Designing a minibinder for a hydrogenase formation chaperone

The target was a HypC/HybG/HupF family hydrogenase formation chaperone.

Target sequence: MCLAFPARLVELGPDGHEGVVELWGVKRKVSLALVDKSKLIPGRTYVVVHAGFAISILDEEEAKRTLELLDEVLAEARSA

Starting minibinder sequence: DEVEEHRARVEEILRAGRSLLARLEEHGDDDPERAAILQAKFDLIEREMDEVLDRYYNDGSISEDEALDLLSDYFFDAVPLLFEIIKALQ

Co-folded model of the target and the binder:
Amino acid sequence: MCLAFPARLVELGPDGHEGVVELWGVKRKVSLALVDKSKLIPGRTYVVVHAGFAISILDEEEAKRTLELLDEVLAEARSA
Amino acid sequence: DEVEEHRARVEEILRAGRSLLARLEEHGDDDPERAAILQAKFDLIEREMDEVLDRYYNDGSISEDEALDLLSDYFFDAVPLLFEIIKALQ
Repeated sequence: MCLAFPARLVELGPDGHEGVVELWGVKRKVSLALVDKSKLIPGRTYVVVHAGFAISILDEEEAKRTLELLDEVLAEARSA
Repeated sequence: DEVEEHRARVEEILRAGRSLLARLEEHGDDDPERAAILQAKFDLIEREMDEVLDRYYNDGSISEDEALDLLSDYFFDAVPLLFEIIKALQ
């Protein structure tokens, strides 16, 4: 099973081939070579990340559902 | 301190993963090889993070930027493992 996860695009690199995504306050550089750069809005767009690549632009409902699940799991671990 | 914040995020996700893995094993999971592999991956991430922290805080052999990059890598390495366990529990 290949897991992909959402992350919020927060920056575009100077040539647009790389970007920075964020999840839970942790940032990571990713390649944007596989997505339509004209549809990327830093600060608003969520992407699916796999193996260091943004491989698709997430539907808002899908991103919301996945992030809510992660938040619940991590909040439960904190309270334990 | 940004390095400490990243360390804390990695520790939080490792803690969550191990807690979920314990629940998966309690749930009567018939795939002990998967559980062992996931445990080993969490252990490896923790070992590598401990080495990075030693090199940054004690040895001074890596920079703040290098430490942050590696800790971010460890965080993002752990996220898919967490989701694998979550899916197995459903």

All structures and binding effects described here were computed, and only experiments could confirm them.

The first step made the changes Glu12→Arg/Phe75→Trp/Phe76→Leu in the starting binder, and the result ranked far lower. Glu12 had formed a salt bridge with target Arg78, while the two phenylalanines together covered target Phe5, Leu23, Trp24, Val26 and Arg28. The variant could not be placed reliably on the target, so its contacts were unknown. Charge reversal and a poorer nonpolar fit were both plausible causes. The starting design remained the template, the best design so far and the basis for the next step.

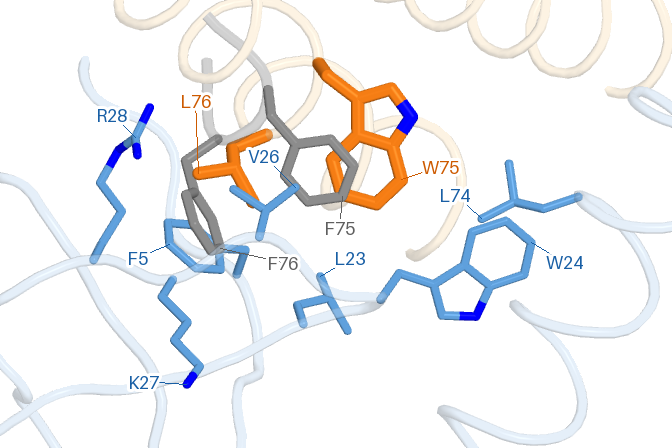
Phe75→Trp/Phe76→Leu near target Phe5, Leu23, Trp24 and Val26, with old side chains gray, new ones orange and target residues blue. The close-ups each come from a single predicted structure, whose polar contacts are dashed; the text goes by what most predictions agree on, which may be fewer bonds.

Arg9→Trp/Leu82→Trp/Lys87→Ile left the ranking about level. Trp9 gave up the arginine's hydrogen bond to the backbone of target Trp24, but still lay against target Trp24 and Val26 and removed a positive charge near target Arg78. Trp82 spread from target Val73 onto Trp24, Leu70 and Leu74, and Ile87 reached target Leu3. Gains and losses may have cancelled, and the changes were not kept.

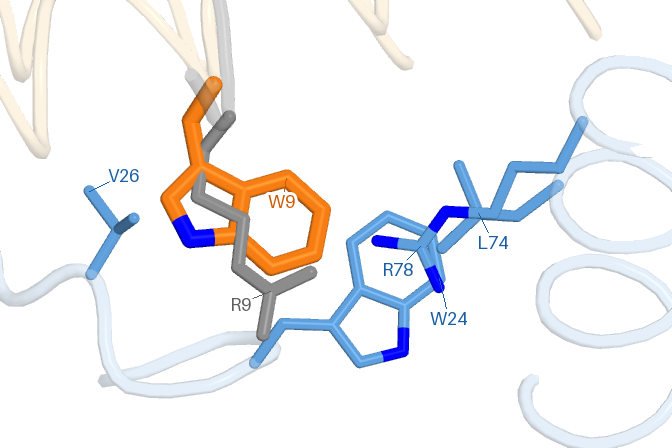
Arg9→Trp beside target Trp24, Val26, Leu74 and Arg78.

With Leu20→Met/Phe76→Leu/Phe83→Val, the design came out behind in the prediction. Met20 and Leu76 met the same target residues as their predecessors, whereas Val83 held target Leu70 but lost Thr66. Binder Arg9 and Glu12 also lost contact with target Trp24. Smaller side chains may have filled the space less well than the two rings, even where their neighbors stayed the same.

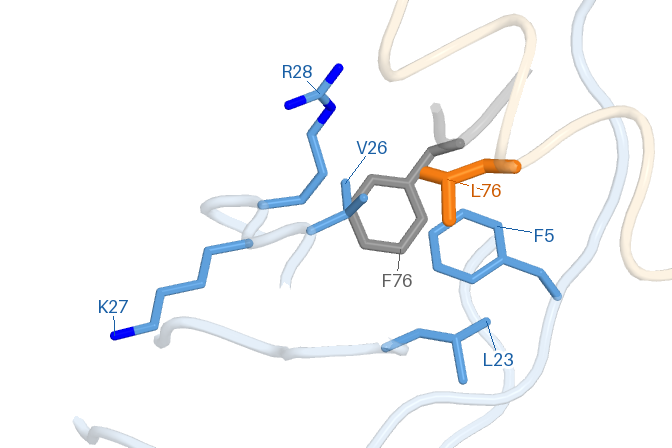
Phe76→Leu among target Phe5, Leu23, Val26 and Arg28.

The next step, Arg9→Glu/Phe76→Trp/Val79→Leu, ranked worse than the template. Trp76 extended its reach to target Ala7, Val21, Glu22 and Lys27, and Leu79 stayed on target Phe5 and Leu23. Glu9, however, retained only target Val26, losing both the hydrogen bond and the packing with target Trp24. A wider footprint at one position was thus no guarantee of a better design.

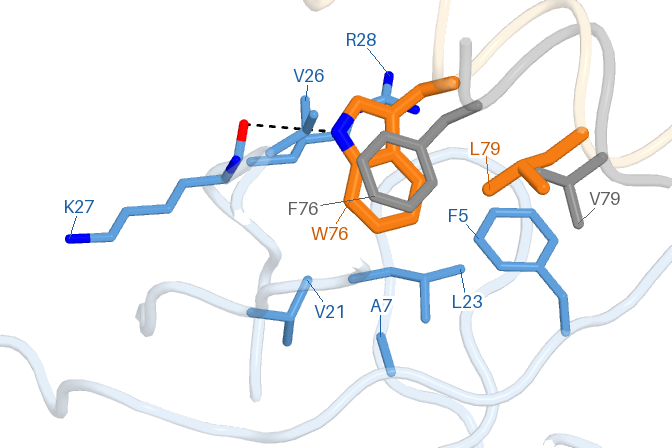
Phe76→Trp/Val79→Leu with target Phe5, Ala7, Val21, Leu23 and Val26.

Ala16→Gly, made alone, was essentially neutral in the prediction. The alanine, in the binder's first helix, had only grazed target Val73, Leu74 and Ala77, and glycine still brushed Val73 and Ala77. Its methyl group apparently contributed little. The template kept alanine.

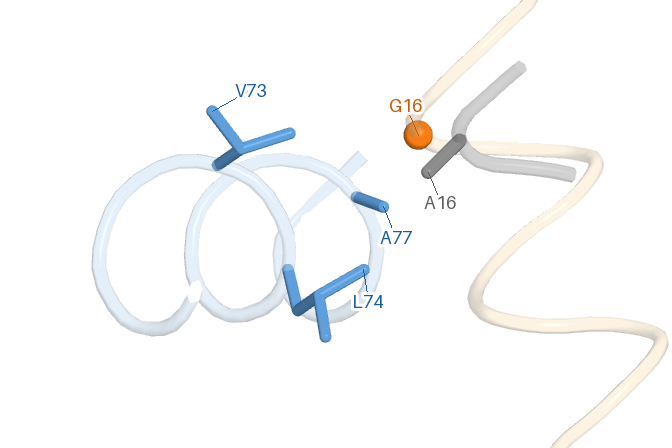
Ala16→Gly opposite target Val73, Leu74 and Ala77.

Ser19→Tyr ranked higher. The serine, also in the first helix, had made no lasting contact with the target. Tyrosine donated or accepted a hydrogen bond with target Glu76 and rested against target Glu76, Ala77 and Ala80. A long ring with a polar tip probably suited this spot because it could span the gap, cover small alanine side chains and still engage a polar partner. This design became the template.

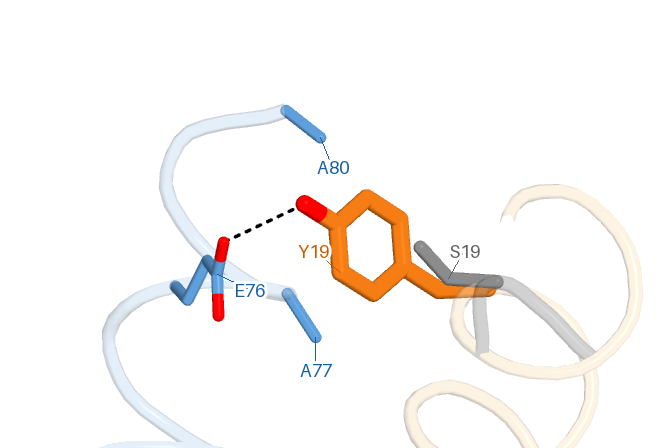
Ser19→Tyr beside target Glu76, Ala77 and Ala80.

On that template, Arg9→Lys/Ala16→Ile/Leu82→Ala was computed to be unfavorable. Lys9 preserved the hydrogen bond to the backbone of target Trp24 but no longer packed against that residue. Ile16 gained target Trp24 and Leu74, while Ala82 lost the leucine's light touch on target Leu70 and Val73. Lysine lacks the flat guanidinium group that lets arginine lie against a ring, which may have mattered, although the other changes could equally have been responsible.

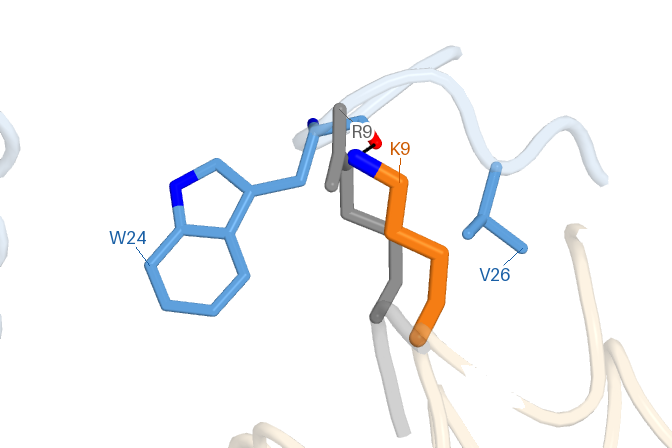
Arg9→Lys next to target Trp24 and Val26.

The single change Phe83→Met ranked about the same as the template. In the binder's third helix, the phenylalanine had leaned on target Thr66, and methionine leaned on target Leu70 instead. This looked like an even trade between neighboring turns of the target's helix, and it was not adopted at this step.

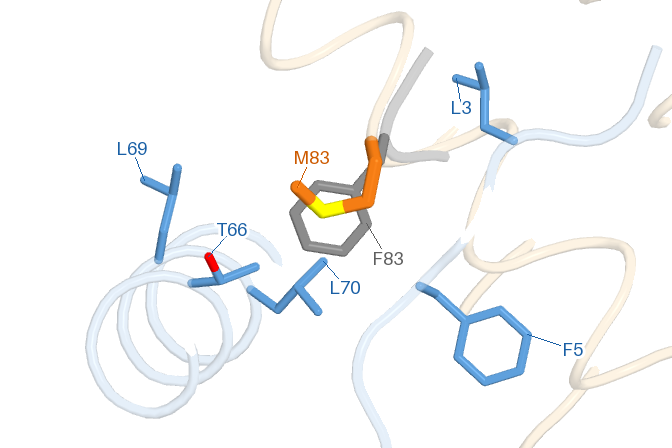
Phe83→Met near target Thr66, Leu69 and Leu70.

Arg9→Ile/Val79→Phe/Lys87→Val came out behind. Phe79 added target Leu23, Trp24 and Leu70 to the valine's contact with Phe5, and Val87 reached target Leu3. Ile9, whose side chain cannot form hydrogen bonds, lost target Trp24, as did binder Glu12. The extra nonpolar contact may have been too little to offset a looser hold on that tryptophan.

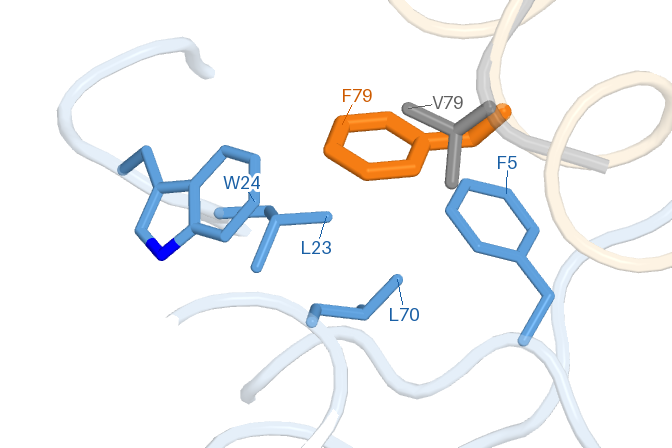
Val79→Phe among target Phe5, Leu23, Trp24 and Leu70.

When Glu12→Lys was made alone, the design ranked far worse. Both side chains rested against target Trp24, but the salt bridge with target Arg78 gave way to two positive charges close together. With no other change involved, this was good evidence that charge mattered at position 12, and it suggested that Glu12→Arg had contributed to the outcome of the first step.

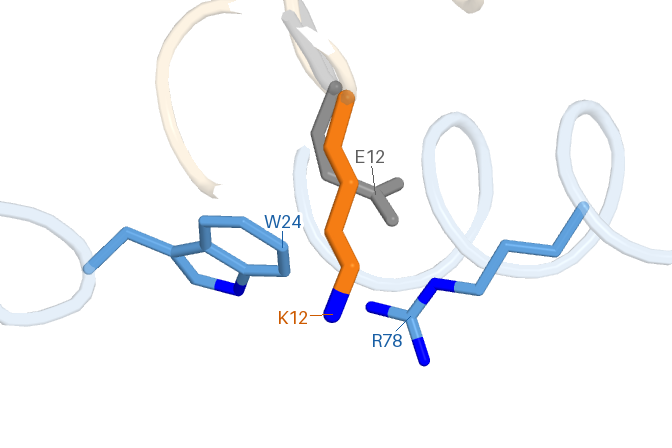
Glu12→Lys beside target Trp24 and Arg78.

Phe76→Met ranked lower. In the template, the ring lay against Leu23, Val26, Lys27 and Arg28 on the target's strands. Methionine kept only Val26 of these and picked up target Phe5. A broad, rigid ring seemed to cover this surface better than a slim, flexible chain, although both are hydrophobic.

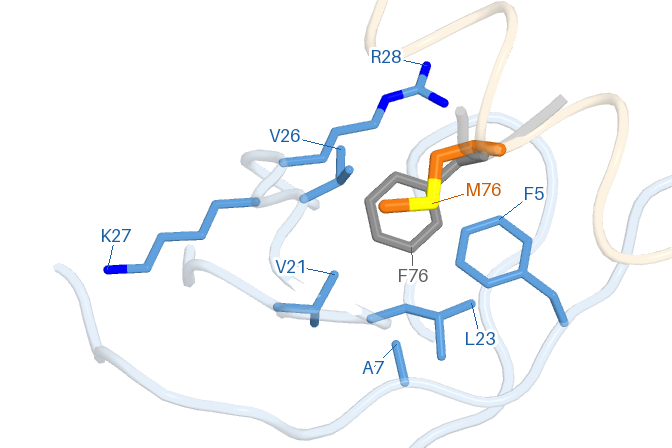
Phe76→Met with target Phe5, Leu23, Val26, Lys27 and Arg28.

The prediction put His6→Lys/Arg9→Tyr/Arg23→Gly far behind the template. Lys6 lost a faint contact with target Val26, Tyr9 lost both the hydrogen bond and the packing with target Trp24, and Gly23 gave up a salt bridge with target Glu76. Glycine also tends to destabilize helices. The large drop may have reflected these losses adding up along the first helix.

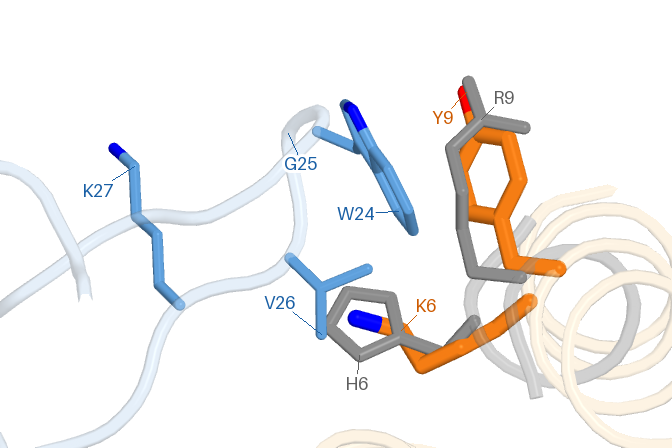
His6→Lys/Arg9→Tyr near target Trp24, Gly25, Val26 and Lys27.

Ile13→Val/Ser72→Ala/Pro80→Gly came out ahead. Val13 settled against target Trp24, which isoleucine had only skimmed, and Gly80 lightly touched target Leu3, Ala4 and Phe5, where proline had no stable contact in the template. Binder Ala16 gained target Leu74, and binder Leu81 gained target Leu3. Ala72 lost the serine's hydrogen bond to the backbone of target Lys27, and the salt bridge from binder Arg23 to target Glu76 also disappeared. Smaller residues may have let the helices seat more snugly, but no single change could be credited. All three passed into the template.

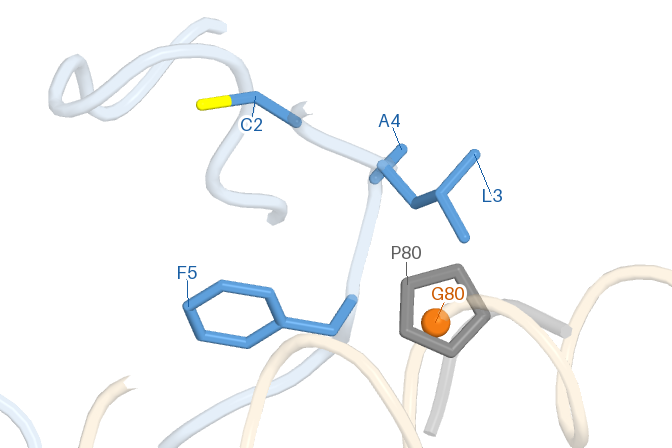
Pro80→Gly beside target Cys2, Leu3, Ala4 and Phe5.

Against this template, Arg9→Pro/Glu12→Leu/Asp73→Asn was computed to be strongly unfavorable. Leu12 touched target Leu74 but could not pair with target Arg78, and Asn73 replaced a salt bridge to target Arg28 with a hydrogen bond. Pro9 lost target Trp24 and, lacking a backbone amide hydrogen, may have strained the first helix. Removing the acidic partners of both target arginines probably added to the cost.

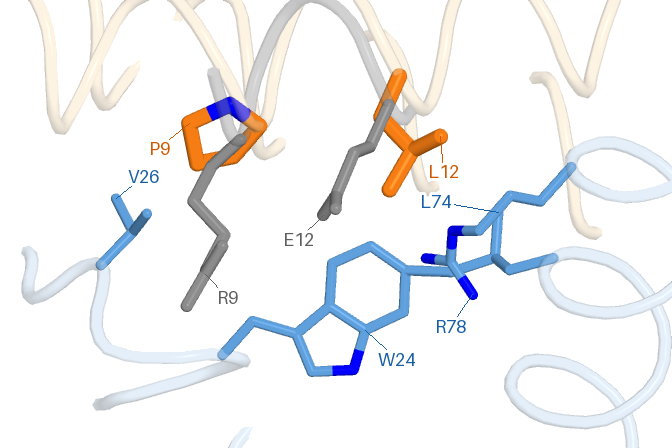
Arg9→Pro/Glu12→Leu near target Trp24, Val26, Leu74 and Arg78.

A design carrying Arg9→Gln/Phe75→Gly/Phe76→Tyr ranked far lower. Gln9 kept the hydrogen bond to the backbone of target Trp24, though not the packing against it. Phe75 had covered target Leu23, Trp24 and Val26, whereas glycine scarcely reached Trp24. The binder shifted in the model, with Tyr76 lying on target Leu3 and Phe5, away from Leu23, Val26 and Arg28. The paired phenylalanines therefore appeared to help fix its position.

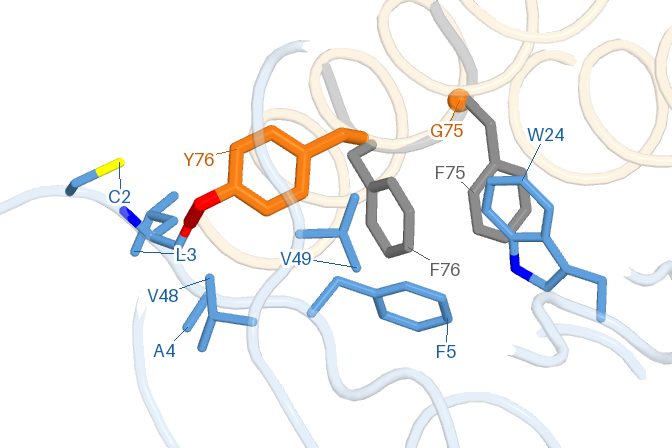
Phe75→Gly/Phe76→Tyr near target Leu3, Phe5 and Trp24, with the old binder superimposed on the new pose.

Ile86→Gln on its own ranked worse. Isoleucine, near the end of the third helix, had nestled against target Leu69 and Val73, while glutamine made only glancing contact with Val73. A polar amide was probably a poor match for this hydrophobic face of the target's helix.

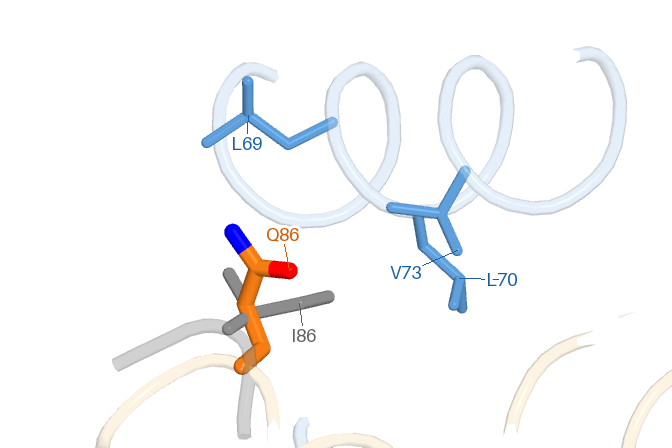
Ile86→Gln opposite target Leu69, Leu70 and Val73.

Glu12→Asp/Arg15→Pro/Phe75→Val came out far behind in the prediction. Asp12 kept the negative charge and touched target Trp24, but lost the salt bridge to target Arg78, perhaps because it was one carbon shorter. Val75 held target Val26 and lost Leu23 and Trp24. Pro15 gave up only a marginal contact with target Ala77, yet could have distorted its helix. Any of the three might have contributed.

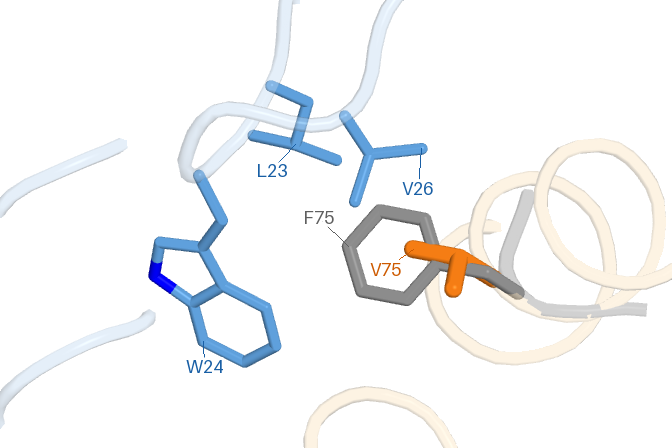
Phe75→Val beside target Leu23, Trp24 and Val26.

Glu5→Gln/Leu38→Ile/Phe83→Met was computed to be favorable and became the template. Met83 kept target Pro6 and exchanged target Thr66 for Leu70, and binder Glu12 gained contact with target Leu74. Positions 5 and 38 had no consistent contact with the target before or after. Since Phe83→Met alone had been neutral on an earlier template, the contacts did not clearly explain the gain.

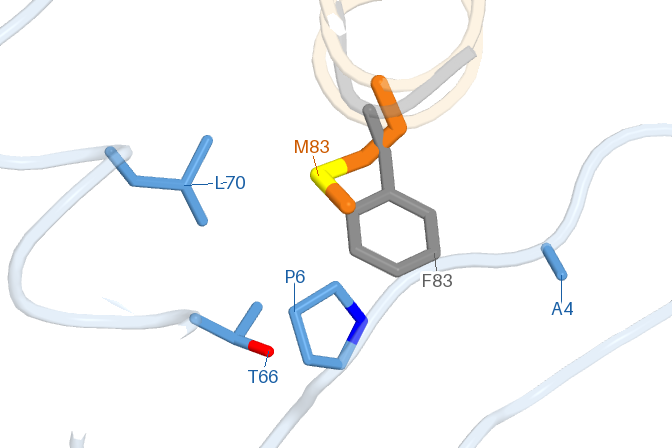
Phe83→Met with target Ala4, Pro6, Thr66 and Leu70.

That design was the best overall. It carried Glu5→Gln/Ile13→Val/Ser19→Tyr/Leu38→Ile/Ser72→Ala/Pro80→Gly/Phe83→Met, ranked far higher than the starting binder and had a confidently predicted interface.

Final minibinder sequence: DEVEQHRARVEEVLRAGRYLLARLEEHGDDDPERAAIIQAKFDLIEREMDEVLDRYYNDGSISEDEALDLLADYFFDAVGLLMEIIKALQ

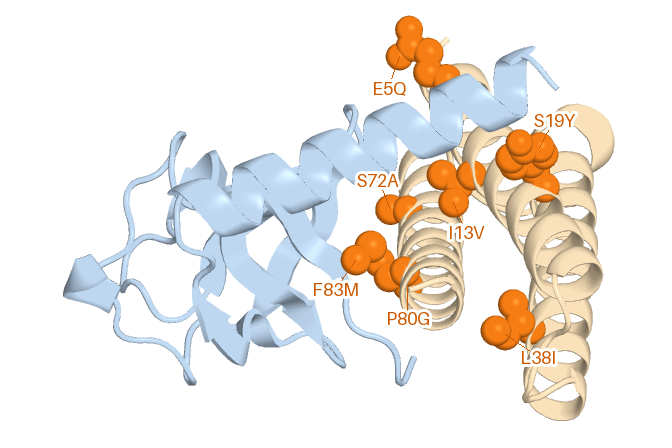
The whole final complex, with the target pale blue, the binder pale orange and side chains that differ from the start as orange spheres.

The predictions favored a binder whose third helix offered a closely fitted hydrophobic face. Phe75 and Phe76, supported by Val79, covered the patch around target Phe5, Leu23, Trp24 and Val26. Leu82, methionine or phenylalanine at 83, and Ile86 met the target's helix around Leu69, Leu70 and Val73, while Asp73 paired with target Arg28. Small residues at binder positions 13, 72 and 80 were favored as a group.

On the first helix, the predictions favored glutamate at 12 to pair with target Arg78, and tyrosine at 19 to reach target Glu76, Ala77 and Ala80. Arg9 supplied both a hydrogen bond and packing at target Trp24, although it was never changed alone and tryptophan was tolerated there in one combination. The clearest things to avoid were a positive charge at 12, methionine in place of the ring at 76, and a polar side chain at 86. Combined changes also argued against shrinking Phe75 or putting proline in the first helix, and added bulk did not reliably improve predicted binding merely by touching more of the target.